Design review of a minibinder against an Actinomycetes SUKH-3 domain-containing protein

The target was a SUKH-3 domain-containing protein from Actinomycetes.

Target sequence: MRGPWRMRFAEAGLIMHEAAERFLAEFGGLYVNVHGPGISVARTPFEFDPELLIGEEDRFTAWSEEIGRHIFPLGELDEGRHDLGIDEFSEIYLVDRWAATFGRMPQAMENLVLGVKPRRLTG

Starting binder sequence: VSDRDIDYVADVLHREFGIDPADAREIVAEWLEEHGVDEFDVSFLDYDLRQSLADAVRAEIRR

Here is the predicted structure of the unmutated complex.
């Protein structure tokens, strides 16, 4: 059974769509501890655990509306510096004061592991 | 750039180059402004820029 985060996110209007469910069934709880030079940026650790993003719901709803997608919380990049999310098409995002994309799965996972700079969506 | 951005960069310099964040913060703030680094790029600085910044901070601390 998943933790209490599913209900908290649903109360905020963040409904776990099928792409998020499949992603978290396969990768939920994974911590990837990478470091060092990457293809275009340094490789940094990342973790898939939506519980880490309890309290950040408004950021996800705001960016979902701005981008026109349903971005569900996944976890964190760089020890909590940036929030990771997934939309209904399996596109992986960073959301902060800006939003950026790693593209769709499975390429997005390769980009995270290999240190590819995400593409900024707003600026 | 924000205080959050400056704190992040100072922490990177501490972790990667052993520079004391207290000594680095003001120099980092000036460097980021002089080089026009925006809030997205500050999060994804490549290794060469980090090295250049560390060198600049070390030189300034020695003065």
């Amino acid at each position: 059974m998943r933790g209490p985060w599913r209900m908290r996110f649903a109360e905020a209007g963040l409904i776990m769509h099928e792409a998020a469910e499949r992603f978290l069934a396969e990768f939920g709880g994974l911590y990837v501890n990478v470091h060092g030079p990457g293809i275009s940026v340094a490789r940094t650790p990342f973790e898939f655990d939506p519980e880490l993003l309890i309290g950040e719901e408004d950021r996800f709803t705001a960016w979902s509306e701005e981008i026109g997608r349903h971005i569900f919380p996944l976890g964190e990049l760089d020890e909590g510096r940036h929030d990771l999310g997934i939309d209904e098409f399996s596109e992986i995002y960073l959301v902060d004061r800006w939003a950026a994309t790693f593209g769709r799965m499975p390429q997005a996972m390769e980009n995270l592991v290999l240190g590819v700079k995400p593409r900024r969506l707003t600026g | 750039v924000s205080d959050r951005d400056i704190d992040y960069v100072a922490d990177v310099l501490h972790r990667e180059f052993g520079i004391d964040p207290a000594d680095a913060r003001e120099i980092v703030a000036e460097w980021l402004e002089e080089h026009g680094v925006d809030e997205f790029d500050v999060s994804f600085l490549d290794y060469d820029l980090r090295q250049s910044l560390a060198d600049a901070v070390r030189a300034e601390i020695r003065r």

None of these binders was made or tested, and all structures and binding effects are predictions.

The first round changed the binder's phenylalanine 40 to tryptophan. This loop residue had packed against the target's Trp98, Ala100, Lys117, Pro118 and Arg120. The variant was predicted to perform like the starting design, which remained the incumbent. Its placement on the target was uncertain, so the result only tentatively suggested room for a larger aromatic ring.

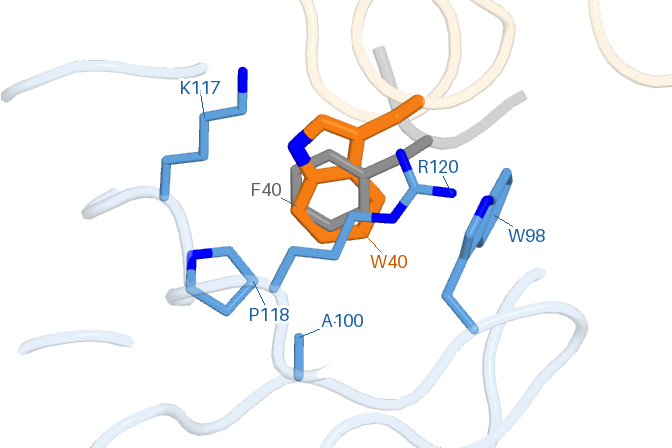
Phenylalanine 40 to tryptophan near the target's Trp98, Lys117 and Pro118, with the old side chain gray, the new one orange and target residues blue. Each close-up shows one of several predicted models, with close polar atoms joined by dashes; the text counts only contacts that most of the models share.

Round two changed valine 37 to isoleucine, at a binder loop position with no lasting target contact. Next to the incumbent, this variant was predicted to bind better, and it took over. Ile37 made no steady contact either, but the binder's Ser43 and Tyr47 now packed against the target's His82 and Gly36, respectively. The binder's Glu39 traded its contacts with the target's Arg97 for a backbone hydrogen bond to Trp98. The extra methyl group may have helped indirectly by settling the loop.

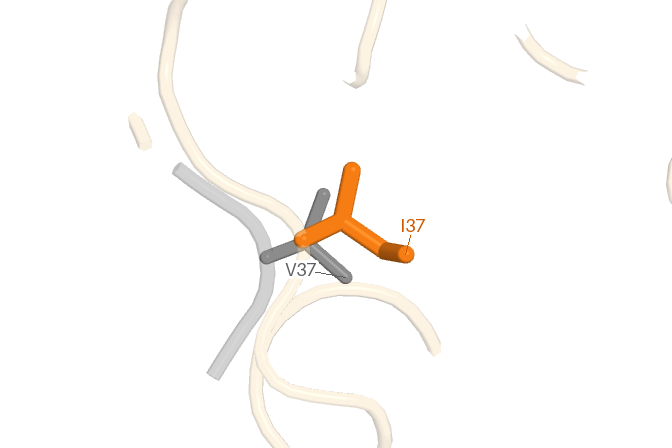
Valine 37 to isoleucine, with no target residue close enough to draw.

Round three changed the binder's phenylalanine 40 to asparagine, again at the patch around the target's Trp98 and Pro118. The result was likely a far poorer binder and was dropped. No reliable bound arrangement emerged. A small polar amide probably could not cover the nonpolar surface that the ring had buried.

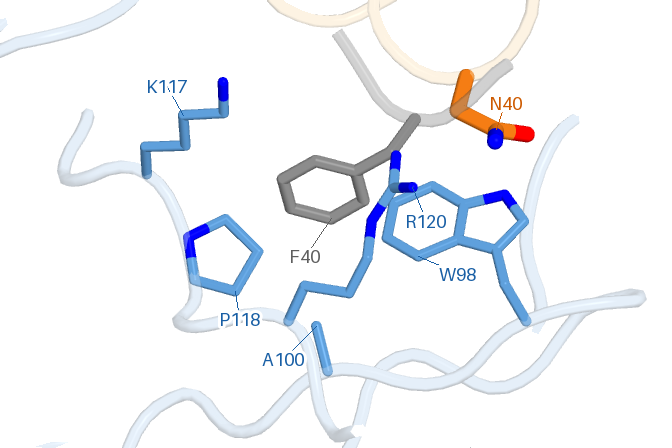
Phenylalanine 40 to asparagine beside the target's Trp98, Ala100 and Pro118.

Round four combined aspartate 5 to leucine, tyrosine 8 to lysine and arginine 50 to lysine. In the binder's first helix, Asp5 had formed salt bridges with the target's Arg81 and Arg97, while Tyr8 had hydrogen-bonded to Asp78 and packed against it and Arg81. Arg50, in the third helix, had rested on the target's Ala42. Once these changes were introduced, predicted binding became far weaker, and the set was discarded. The variant could not be placed with confidence. Removing an acid and adding a base near the target's arginines may have hurt, but no single change could be blamed.

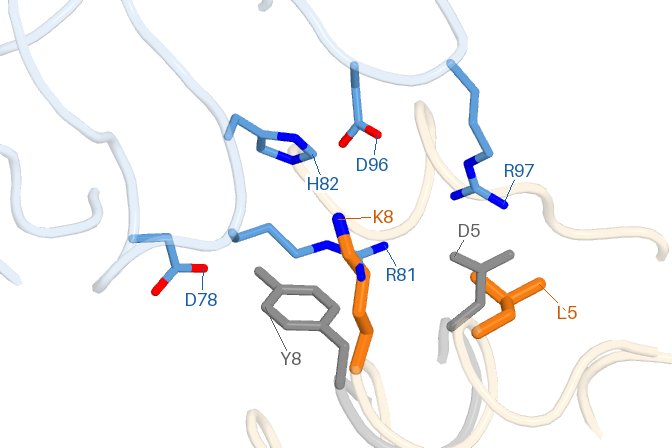
Tyrosine 8 to lysine and aspartate 5 to leucine near the target's Asp78, Arg81 and Arg97.

Round five changed the binder's tyrosine 8 to aspartate, removing the ring that lay against the target's Asp78 and Arg81. On assessment, it was predicted to underperform the incumbent and was set aside. Asp8 formed a salt bridge with the target's Arg81, but the binder's Asp5 lost its own bridge to that residue. The change apparently just moved a charge pair while sacrificing the tyrosine's packing and hydrogen bond.

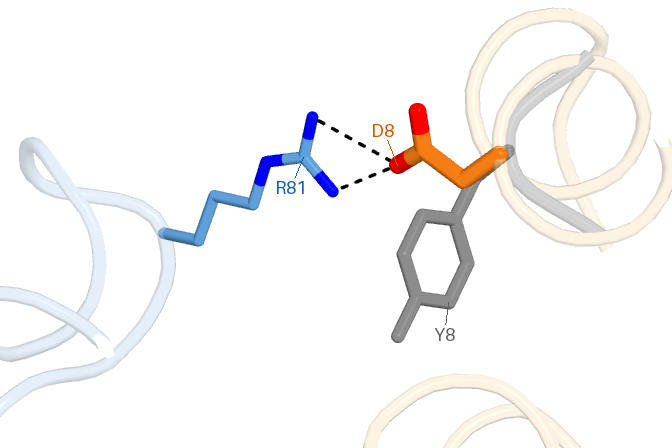
Tyrosine 8 to aspartate beside the target's Arg81.

Round six changed tyrosine 47 to asparagine in the binder's third helix, where the ring had leaned on the target's Gly36 and Pro37. Compared with the incumbent, the variant was predicted to bind far better, and it became the new incumbent. Asn47 hydrogen-bonded to the backbone of the target's Gly38 and Ile39, packed against Ser40 and made a main-chain hydrogen bond with it. Elsewhere, the binder's Glu16 reached the target's Pro37, and Glu39 regained Arg97 while losing its bond to Trp98. The short amide probably suited the exposed backbone of this target loop and let it approach more closely than the bulky ring had.

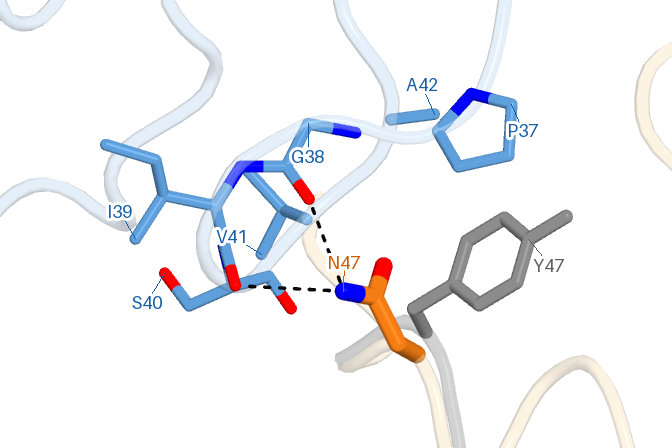
Tyrosine 47 to asparagine beside the target's Gly38, Ile39 and Ser40.

Round seven changed phenylalanine 44 to methionine. This binder loop residue had nestled among the target's Val41, Leu77, Leu94, Trp98, Lys117 and Pro118. Methionine here likely made a much poorer binder, and the incumbent stood. The model settled on no dependable pose. Although methionine is hydrophobic, its flexible chain presumably filled the pocket less well than a flat, rigid ring.

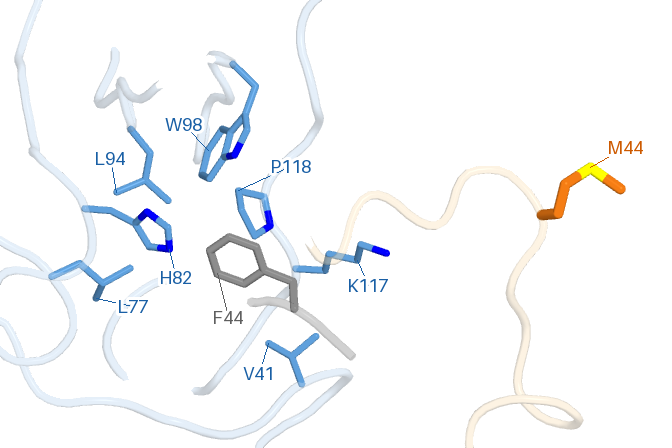
Phenylalanine 44 to methionine among the target's Val41, Leu77, Leu94 and Trp98.

Round eight changed the binder's arginine 50 to alanine, shortening the side chain that rested on the target's Ala42. With alanine in place, the binder was expected to be weaker, and the change was not kept. Ala50 had no steady contact, although the binder's Val12 now touched the target's Ala42. The binder's Asp5 and Tyr8 also lost their polar bonds to the target's Arg81 and Asp78, respectively. The long arginine may have helped hold the binder's orientation.

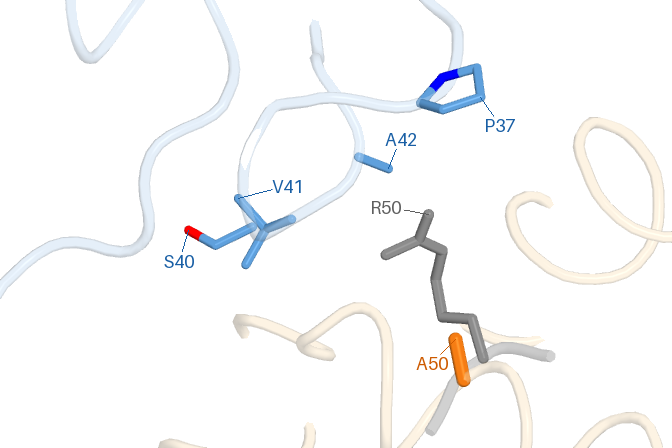
Arginine 50 to alanine near the target's Ser40, Val41 and Ala42.

Round nine changed the binder's asparagine 47 to aspartate, at the position bonded to the target's backbone from Gly38 to Ser40. The prediction had it underperforming the incumbent by a wide margin, so asparagine stayed. Asp47 kept no stable contact with the target. Aspartate is nearly the same size but lacks the amide's hydrogen-bond donor, and its charge would probably be repelled by backbone carbonyls.

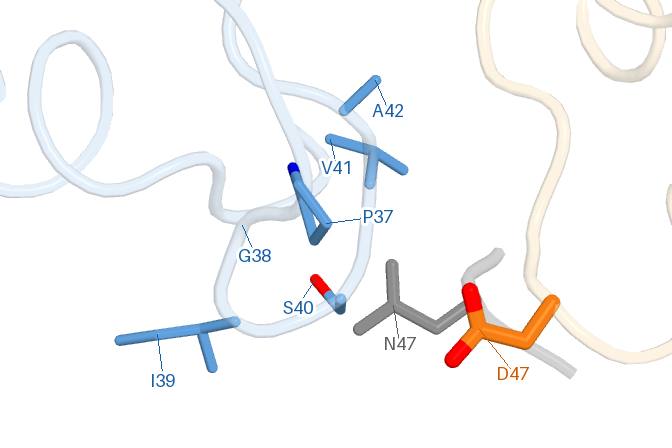
Asparagine 47 to aspartate beside the target's Gly38, Ile39 and Ser40.

Round ten changed the binder's phenylalanine 40 to leucine, on the target surface spanning Trp98 to Arg120. Against the incumbent, this variant was modelled as binding far worse and was rejected. Its position on the target was unresolved. Taken with the tryptophan and asparagine results, this suggested that the site needed a broad aromatic face and that hydrophobicity alone was insufficient.

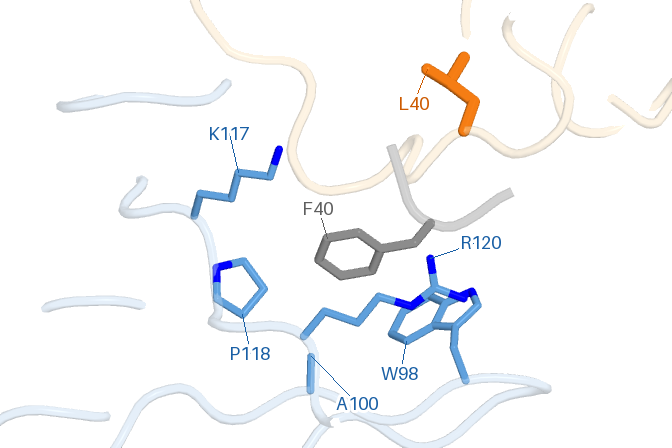
Phenylalanine 40 to leucine near the target's Trp98, Pro118 and Arg120.

Round eleven combined isoleucine 19 to leucine, in a binder loop, with glutamine 51 to arginine and isoleucine 61 to leucine, in the third helix. None of the old residues had touched the target consistently. Together the changes likely gave a better binder, and all were carried forward. The new residues also stayed clear of the target. The binder's Glu39 recovered its backbone hydrogen bond to the target's Trp98, Arg4 moved its charge away from the target's Arg81, and Tyr8 lost its hydrogen bond to the target's Asp78. The benefit was presumably indirect and could not be assigned to any one change.

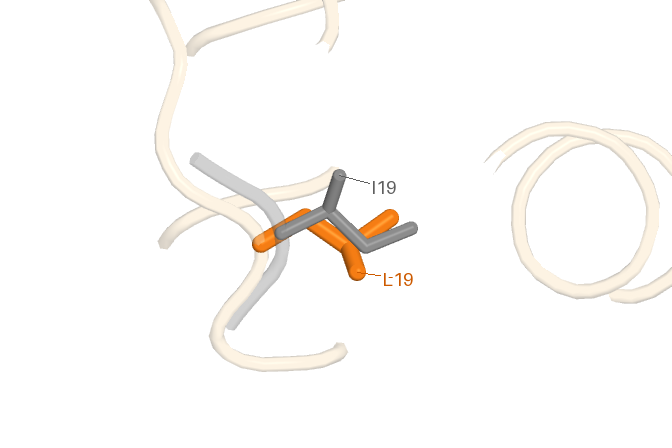
Isoleucine 19 to leucine, with no target residue near enough to show.

Round twelve combined arginine 15 to histidine, serine 43 to alanine and leucine 45 to asparagine. The binder's Arg15 had packed against the target's His35, Ser43 had hydrogen-bonded to the target's Arg81 and His82, and Leu45 had only grazed the target's Ser40, Val41 and Ala42. Once these were introduced, computed binding weakened sharply, and the incumbent was retained. No trustworthy pose was found. Losing the serine hydroxyl was a plausible cause, but the other changes could also have been responsible.

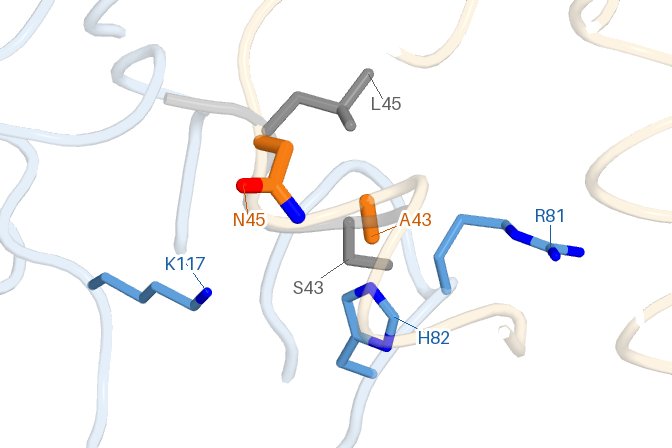
Serine 43 to alanine and leucine 45 to asparagine near the target's Arg81, His82 and Lys117.

Round thirteen changed phenylalanine 44 to methionine in the updated binder, where the ring sat against the target's Val41, Leu94, Trp98, Lys117 and Pro118. Assessed in this background, it was predicted to fall far short of the incumbent and was dropped. The pose was again uncertain, and the repeated result strengthened the inference that this pocket preferred a ring.

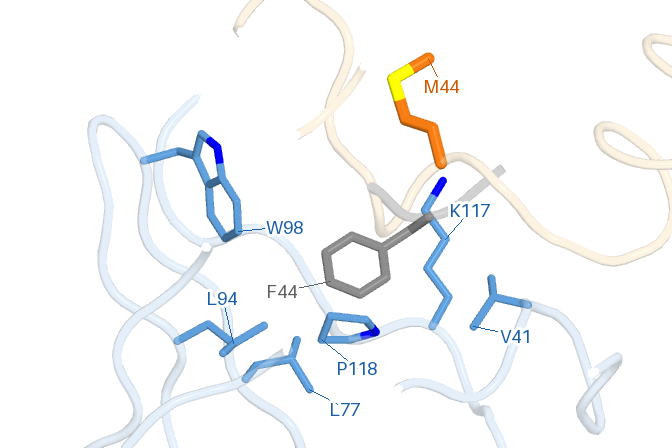
Phenylalanine 44 to methionine near the target's Val41, Leu94, Trp98 and Pro118.

Round fourteen changed the binder's asparagine 47 to glutamine, lengthening the side chain that bonded to the backbone of the target's Gly38 and Ile39. Next to the incumbent, it was expected to bind far worse and was not adopted. Gln47 merely brushed the target's Ser40, and the hydrogen bonds were gone. The extra methylene probably carried the amide out of register, so length appeared to matter as well as chemistry.

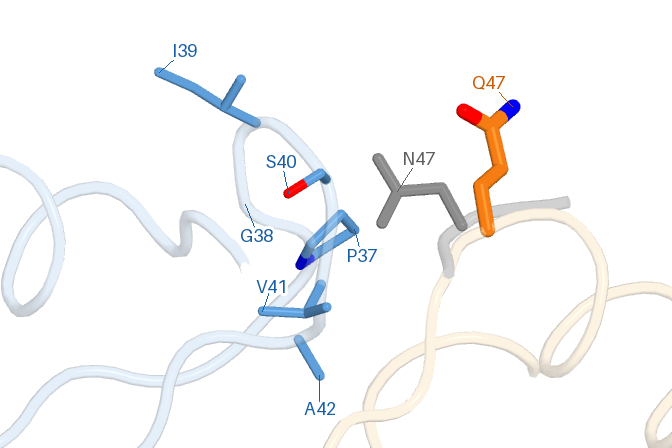
Asparagine 47 to glutamine beside the target's Gly38, Ile39 and Ser40.

Round fifteen changed arginine 4 to tyrosine in the binder's first helix. Arg4 had hydrogen-bonded to the backbone of the target's Gly80 and packed against Arg81. Tyrosine here likely produced a far poorer binder, so arginine was kept. Tyr4 hardly reached the target's Arg81, and the binder's Asp5 switched its salt bridge from that residue to the target's Arg97. Despite its like-charged neighbor, arginine seemed useful as a long, flexible hydrogen-bond donor.

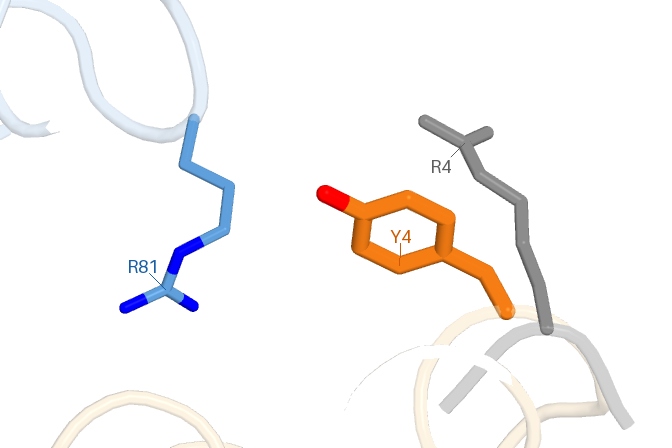
Arginine 4 to tyrosine beside the target's Arg81.

Round sixteen changed glutamate 16 to arginine in the same binder helix, where Glu16 had packed against the target's Pro37. With this change, the binder was predicted to become much weaker, and the incumbent remained. Arg16 only skimmed the proline. The binder's Arg15 lost contact with the target's His35, and Glu39 shifted its salt bridge from the target's Arg97 to Arg120. Repulsion from the adjacent Arg15 may have disturbed the helix, though the contacts did not fully explain so large a loss.

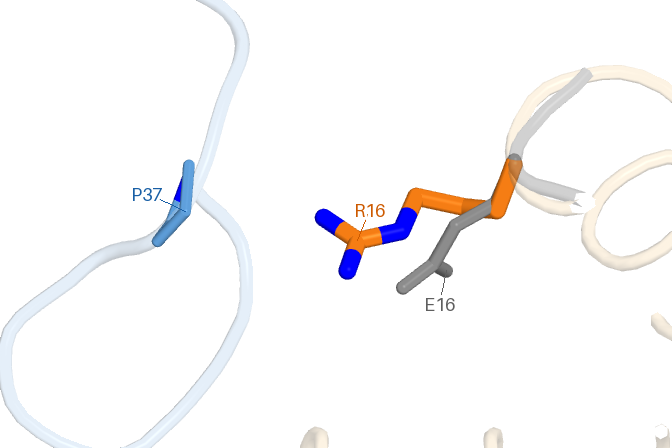
Glutamate 16 to arginine beside the target's Pro37.

The best design overall came from round eleven and carried isoleucine 19 to leucine, valine 37 to isoleucine, tyrosine 47 to asparagine, glutamine 51 to arginine and isoleucine 61 to leucine. It was predicted to bind far better than the starting design, with a confidently modelled interface.

Final binder sequence: VSDRDIDYVADVLHREFGLDPADAREIVAEWLEEHGIDEFDVSFLDNDLRRSLADAVRAELRR

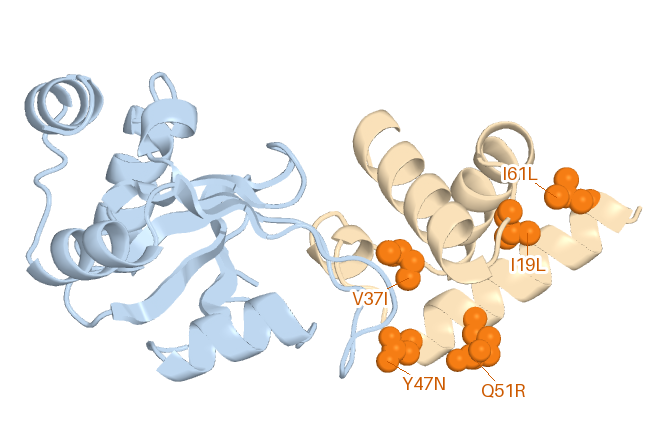
The final complex, with the target pale blue, the binder pale orange and side chains that differ from the start as orange spheres.

The predictions favored aromatic rings at binder positions 40 and 44, covering the target surface around Trp98 and Pro118, and asparagine at 47 to meet the target's backbone from Gly38 to Ser40. They also favored keeping the binder's Arg4 and Tyr8 around the target's Arg81, Glu16 against the target's Pro37, and Arg50 against the target's Ala42. The binder's Asp5, Asp38, Glu39 and Asp41 paired with the target's Arg81, Arg120, Arg97 and Lys117, respectively, and Ser43 bonded to the target's Arg81 and His82, although none was changed on its own. Positions away from the interface appeared worth varying too. The predictions argued against nonaromatic replacements at binder positions 40 and 44, a charged or longer side chain at 47, reversing the charge at 16, and trading the ring at 8 for a salt bridge.